Designing a minibinder against a Mesorhizobium DUF3887 protein

A tryptophan sits on a strand of our target, a DUF3887 domain-containing protein from Mesorhizobium, with other aromatic side chains for company. An 81-residue minibinder covers this site, mainly with its fourth helix and first strand.

Target sequence: MATLEISSSERDRIERVLQAAISGSWKEFKPLPDEPFSSEKSMLDQFEDSSNRIRRAGANLEKSTGIELQEDGTRFILTKFNSNDGTSIILTLHSTDDSEFSIISIWNFFQGTGPQIVVQ

Starting binder: MSEELKKVVNKLMGIMTEEEKKKLAEKGLEEALEKAIERGEEIKVLSKKAPDAISELARMGFIVKIKFKKGNLYVKVEPAQ

Here is the predicted structure of the unmutated complex.
Amino acid sequence: MATLEISSSERDRIERVLQAAISGSWKEFKPLPDEPFSSEKSMLDQFEDSSNRIRRAGANLEKSTGIELQEDGTRFILTKFNSNDGTSIILTLHSTDDSEFSIISIWNFFQGTGPQIVVQ
Amino acid sequence: MSEELKKVVNKLMGIMTEEEKKKLAEKGLEEALEKAIERGEEIKVLSKKAPDAISELARMGFIVKIKFKKGNLYVKVEPAQ
Repeated sequence: MATLEISSSERDRIERVLQAAISGSWKEFKPLPDEPFSSEKSMLDQFEDSSNRIRRAGANLEKSTGIELQEDGTRFILTKFNSNDGTSIILTLHSTDDSEFSIISIWNFFQGTGPQIVVQ
Repeated sequence: MSEELKKVVNKLMGIMTEEEKKKLAEKGLEEALEKAIERGEEIKVLSKKAPDAISELARMGFIVKIKFKKGNLYVKVEPAQ
């Protein structure tokens, strides 16, 4: 099956990111990727800003997730969090495969102003 | 070189693979990279270092196009429309 659906592992990780953001807890967020952040300081700043925006949006927050399958079989999982208060956050995960053993990293988690990162 | 282009060059130089740097260094690295960016060429980068630079470029207003091909990460940076 050519799957354009997120795996259960990918879905669970996205939900944990959302829960950490709702809680405002870096301690809950930091261990979520299976690989180190390329810059922990930058990601902490992104997390704090995104968490504040998500908490401000509250019940008005909408989530949508897309998959961009790569030539080598890995996948970018793009989750957008939007609300009518102007929140427009992009969460980008990279996942090595669709199994429960995939290696999932977090590439960004920030307020976007449009399609600034384009996966091809 | 414009100030915006210089920022892109500096960010990409920090994440390029050594193979890509060597290839461009045969022609003057900074100038060759500037021309590659202006021509819309893909730059091979280190996937472990790239995410922060990609995020910073995107937050600066650039369009950052990314893909994996045969285990390698490629980045193309374009000005916002």

Every structure and every shift in binding here is computed, and none has been checked by measurement. Each trial mutates the incumbent, the best design so far, and is compared with it.

1. Q: Binder I54, on the fourth helix, rests against target W107 and I117. Is I54M tolerated without loss of affinity? A: No, predicted affinity falls sharply, and the starting design stays. No reliable complex emerges. The pocket may prefer compact, branched isoleucine to a longer, floppier methionine.

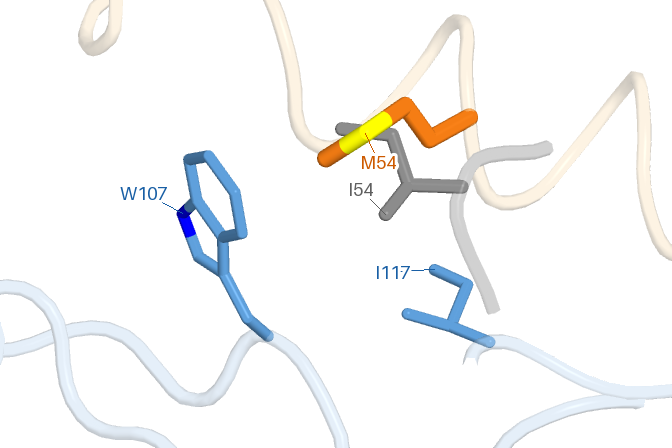
I54M beside target W107 and I117, with the old side chain gray, the new one orange and target residues blue. In every panel, a dashed line is a polar contact in that particular model; only those that persist from model to model count as bonds in the text.

2. Q: On the binder's first strand, K65 lies against target V118 and Q120, while I63 grazes P115, Q116 and V118. Binder K21 and E56 make no lasting contact. Does K21R/E56N/I63T/K65Y make the binder stickier? A: Yes, it is predicted to be stickier and becomes the incumbent. Y65 and T63 keep the same neighbors, N56 brushes target S42, and R21 stays clear. Tyrosine may cover V118 well, but no single mutation can claim the gain.

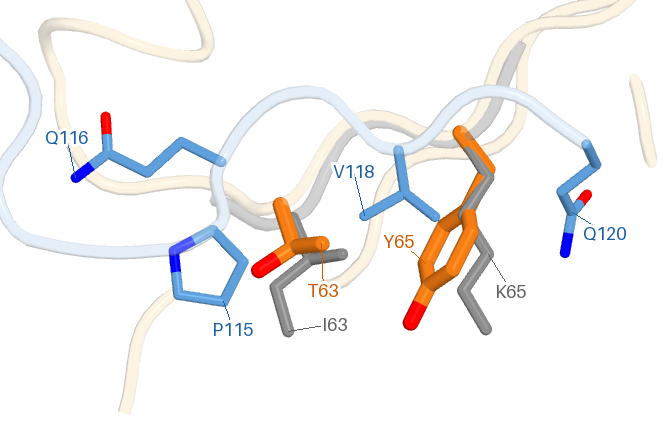
K65Y and I63T with target P115, Q116, V118 and Q120.

3. Q: Binder I66 nestles among target F76, W107, I117 and V119, its backbone pairing with V118 and Q120. Binder A58 meets target F110, Q116 and I117, and K49 skims S38. What does K49E/A58L/I66F do to the interaction? A: It loosens it greatly in the prediction and is dropped. No dependable pose remains. Enlarging two closely fitted side chains could crowd the interface.

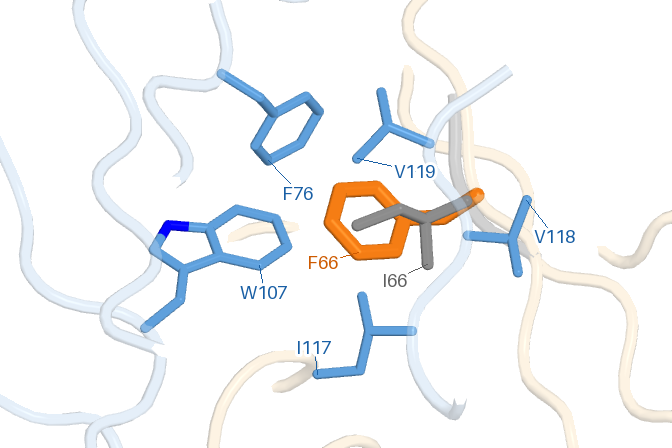
I66F overlaid among target F76, W107, I117, V118 and V119.

4. Q: Binder F68 sits against target Q70, F76, H94 and W107, with a backbone hydrogen bond to Q70. Binder L73, on the second strand, also touches W107, and Y65 covers V118 and Q120. Is Y65R/F68Y/L73Q tolerated? A: No, much of the predicted affinity is lost, so the incumbent stands. The placement becomes uncertain, perhaps because polar groups now intrude on the aromatic patch.

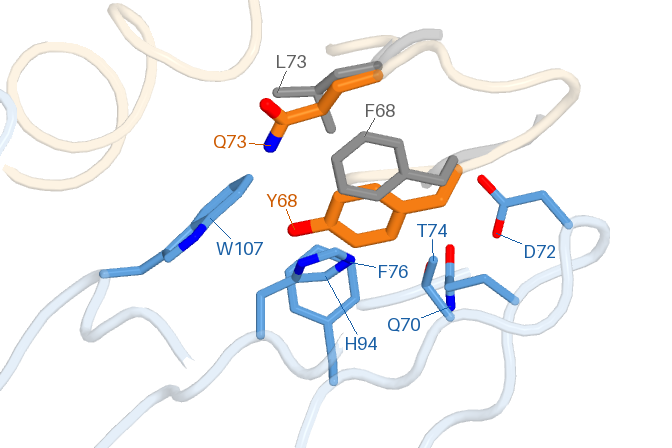
F68Y and L73Q overlaid near target Q70, F76, H94 and W107.

5. Q: Binder D52, on the fourth helix, touches target S39 and hydrogen-bonds to S42 and, through backbone, S38. The binder's loop residue F62 grazes target Q116, and Y65 covers V118 and Q120. Does D52A/F62V/Y65R make it stickier? A: No, it is modelled as far less sticky and is discarded. V62 and R65 keep their neighbors, but A52 retains only the backbone bond. Losing the polar link to S42 is a plausible cause, though not an isolated one.

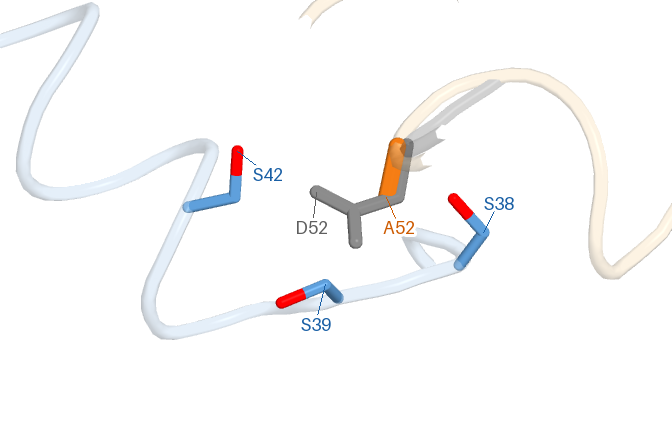
D52A facing target S38, S39 and S42.

6. Q: Binder S55, on the same helix, hydrogen-bonds to the backbone of target W107 and touches F110. Binder T63 and Y65 lie by target V118. What does S55A/T63I/Y65K do to the interaction? A: Nothing notable is predicted, and the incumbent stays. A55 loses the hydrogen bond but still meets F110, while the restored I63 and K65 keep their contacts. Neither that bond nor the tyrosine looks essential, although effects could cancel.

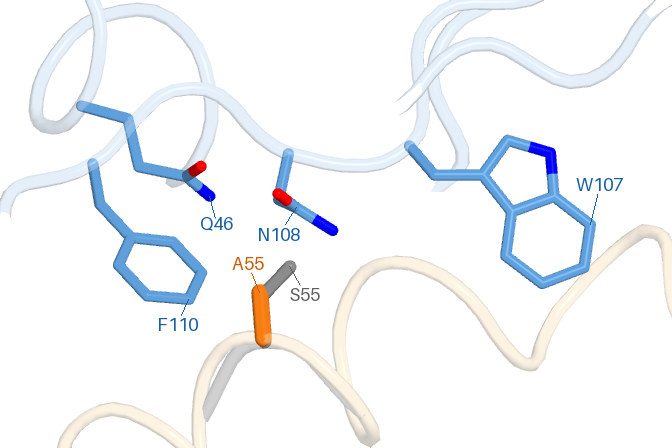
S55A near target Q46, W107, N108 and F110.

7. Q: Binder S55 still has its bond to target W107 and its contact with F110. Is S55T tolerated on its own? A: No, computed affinity drops steeply, and serine stays. T55 touches target N108 and F110 without a hydrogen bond, and binder A58 loses target Q116. Since alanine also lacks the bond, the likelier trouble is threonine's branch nudging the helix.

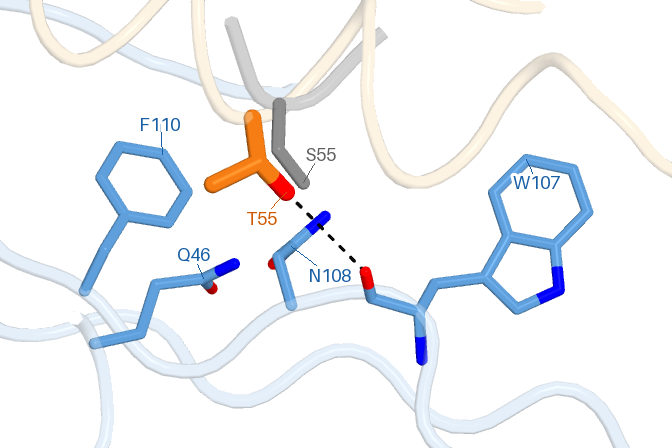
S55T near target Q46, W107, N108 and F110.

8. Q: Binder L24, on the second helix, has no stable target contact, D52 faces target S38, S39 and S42, and S55 meets W107 and F110. Does L24Y/D52N/S55T make the binder stickier? A: Yes, the prediction is stickier, and this is the new incumbent. N52 preserves aspartate's contacts, Y24 stays off the interface, and T55 now hydrogen-bonds to target N108 while touching F110. Given trial 7, one or both companion mutations apparently let threonine settle differently.

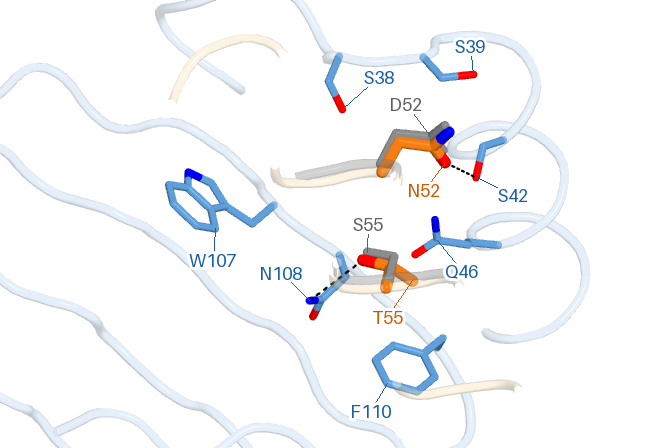
S55T and D52N with target S38, S39, S42, W107, N108 and F110.

9. Q: Binder K69, on the first strand, leans against target E71. What does K69E do to the interaction? A: It greatly loosens the predicted interaction, so lysine stays. The binder shifts to another pose, where E69 has no lasting partner. Placing a negative charge beside a glutamate probably turns attraction into repulsion.

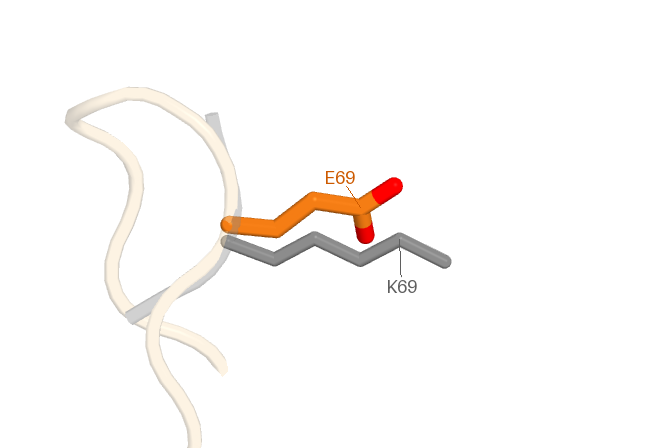
K69E in an overlay of the two designs, with no target residue near enough to draw.

10. Q: Binder I54 rests against target W107 and I117, while binder K70 brushes target E71 and D72, and binder K76 brushes Q120. Is I54F/K70N/K76M tolerated? A: No, the expected loss of affinity is large, and the incumbent remains. No convincing pose forms. A poor fit at 54 would echo trial 1, though removing two lysines may also matter.

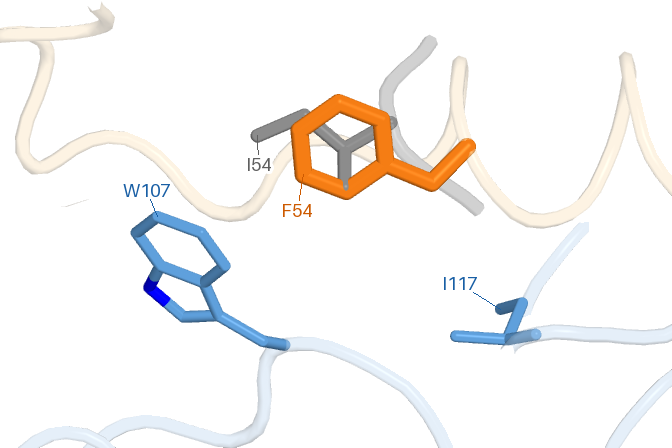
I54F beside target W107 and I117.

11. Q: Binder A58 meets target F110, Q116 and I117, and the backbone of the binder's loop residue G71 bonds to target D72. Binder K67 touches Q120, which K76 just reaches. Does A58H/K67S/G71R/K76N make it stickier? A: No, it is predicted to be much less sticky and is set aside. The binder docks differently: H58 bonds to the backbone of target Q120, R71 meets target L69, Q70 and E71, and S67 and N76 graze Q116. Larger residues at 58 or 71 may not fit the original arrangement.

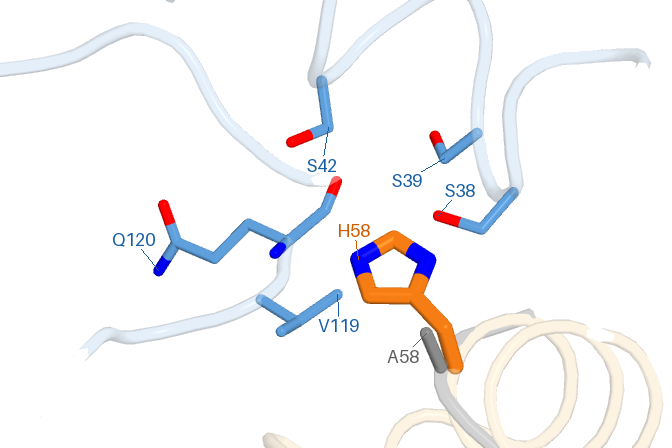
A58H in an overlay of the two designs, with target S38, S39, S42, V119 and Q120.

12. Q: Binder P51, on the fourth helix, touches target S38 and W107, and V64 pairs backbones with Q116 and V118. Binder Y65 covers V118 and Q120, and F68 fills the aromatic patch. What does P51R/V64I/Y65K/F68Q do to the interaction? A: It loosens the modelled interaction severely and is not kept. With no trustworthy pose to inspect, losing the ring at 68 and the compact proline are both reasonable suspects.

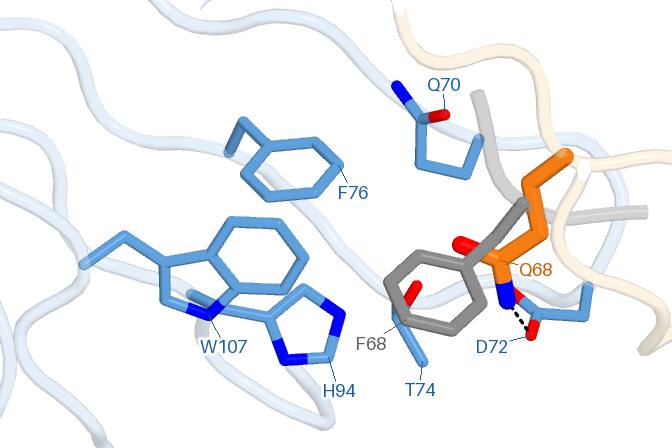
F68Q near target Q70, F76, H94 and W107.

13. Q: Binder A58 sits by target F110, Q116 and I117, T63 and Y65 by V118, and F68 by F76, H94 and W107. Is A58K/T63V/Y65K/F68Q tolerated? A: No, predicted affinity plunges, leaving the incumbent in place. The pose is again unresolved. Lysine at 65 was accommodated in trial 6, so suspicion falls more on F68Q and the long, charged A58K.

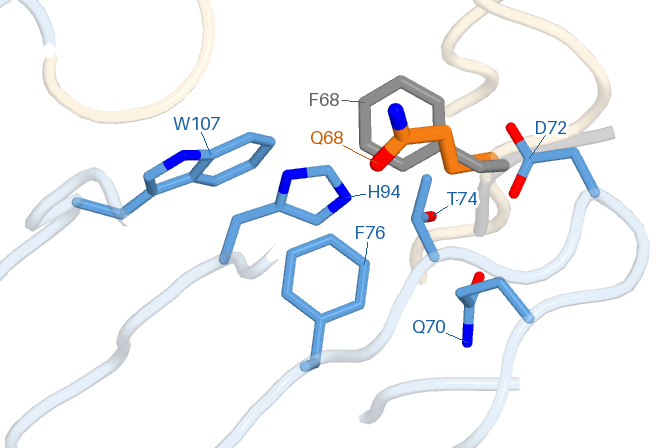
F68Q overlaid near target Q70, F76, H94 and W107.

14. Q: Binder N52 engages target S38, S39 and S42, F62 skims Q116, and K69 leans on E71. Does N52Y/F62Y/K69E make the binder stickier? A: No, it is computed to be far less sticky and is dropped. It finds no clear placement. K69E did heavy damage alone, so this says little about either tyrosine.

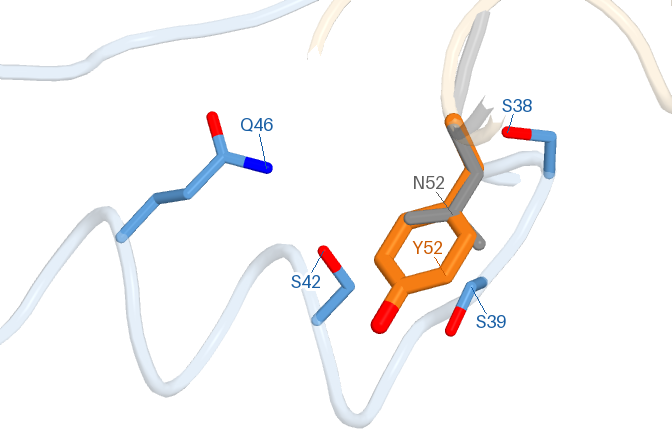
N52Y overlaid near target S38, S39, S42 and Q46.

15. Q: Binder F62, in the loop before the first strand, only just reaches target Q116. What does F62H do to the interaction? A: It tightens the predicted interaction and becomes the incumbent. H62 makes the same glancing contact, so contacts do not explain the gain. A more polar ring may simply suit this edge position.

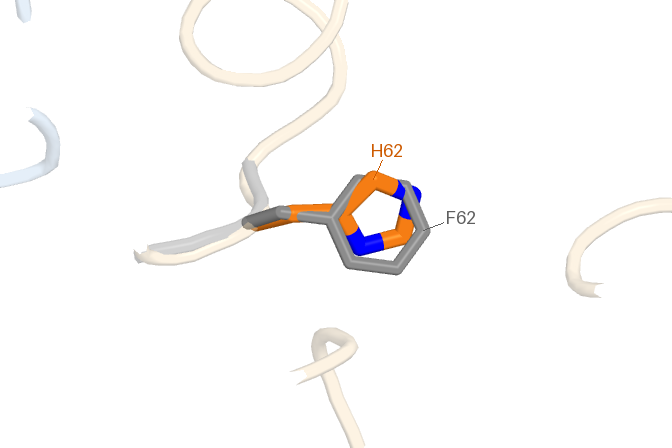
F62H, with no target residue near enough to draw.

16. Q: Binder P51 touches target S38 and W107, T55 bonds to N108, and I66 sits among F76, W107, I117 and V119. Is P51E/T55A/I66W tolerated? A: No, predicted affinity is far lower, and the incumbent holds. No credible complex appears. Tryptophan may overfill the pocket at 66, though the other mutations could contribute.

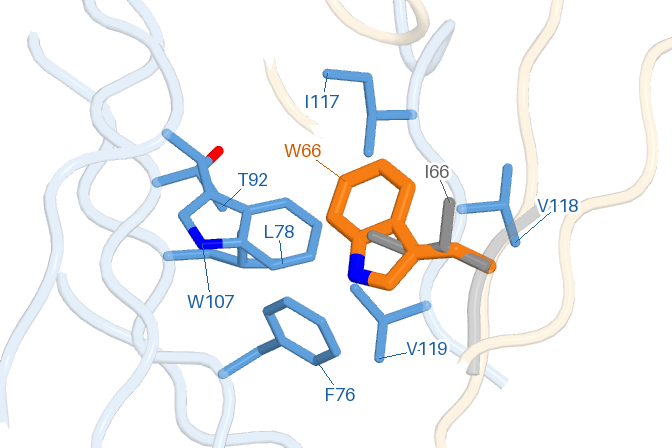
I66W overlaid among target F76, W107, I117 and V119.

17. Q: Binder G71, in the loop between the first two strands, makes a backbone hydrogen bond to target D72. Does G71N make the binder stickier? A: No, it is predicted to be much less sticky, so glycine stays. The pose changes and the bond disappears, leaving N71 brushing target L69, Q70 and E71. This turn probably needs glycine's small size or flexibility.

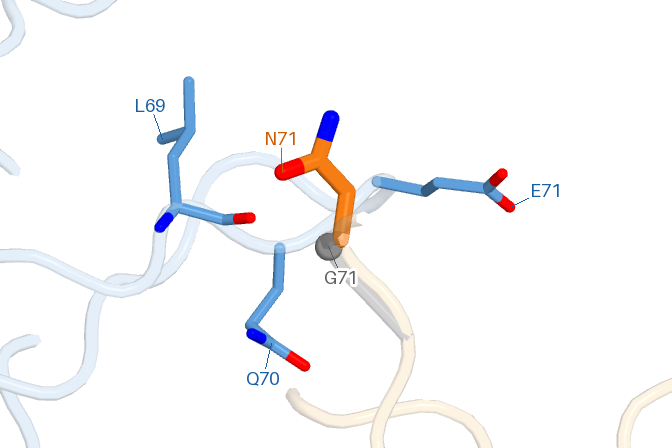
G71N in an overlay of the two designs, with target L69, Q70 and E71.

The best design comes from trial 15 and carries K21R/L24Y/D52N/S55T/E56N/F62H/I63T/K65Y. It is predicted to bind far better than the start, through a confidently modelled interface that also includes a salt bridge from binder K48 to target E35.

Final binder: MSEELKKVVNKLMGIMTEEERKKYAEKGLEEALEKAIERGEEIKVLSKKAPNAITNLARMGHTVYIKFKKGNLYVKVEPAQ

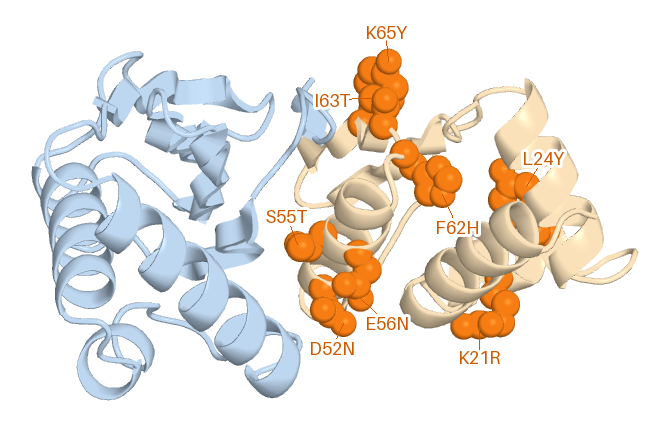
The final complex, with the target pale blue, the binder pale orange and side chains that differ from the start as orange spheres.

What does this target want? The predictions favor keeping the binder's nonpolar P51, I54, I66, F68 and L73 around target W107, a small A58 beside I117, and backbone pairing from V64 and I66 to the target's Q116 to Q120 stretch. Of these binder residues, only I54 was tested alone.

Around that core, they favor a short hydrogen-bonding side chain at binder 52 for the target's serines, and a small one at 55, with threonine favored only alongside L24Y/D52N. They also favor histidine at 62, lysine at 69 opposite target E71, and glycine at 71. Binder positions 63 and 65 look more forgiving. The predictions argue against bulkier or more polar residues in the core, a negative charge at 69, and a side chain in the glycine turn.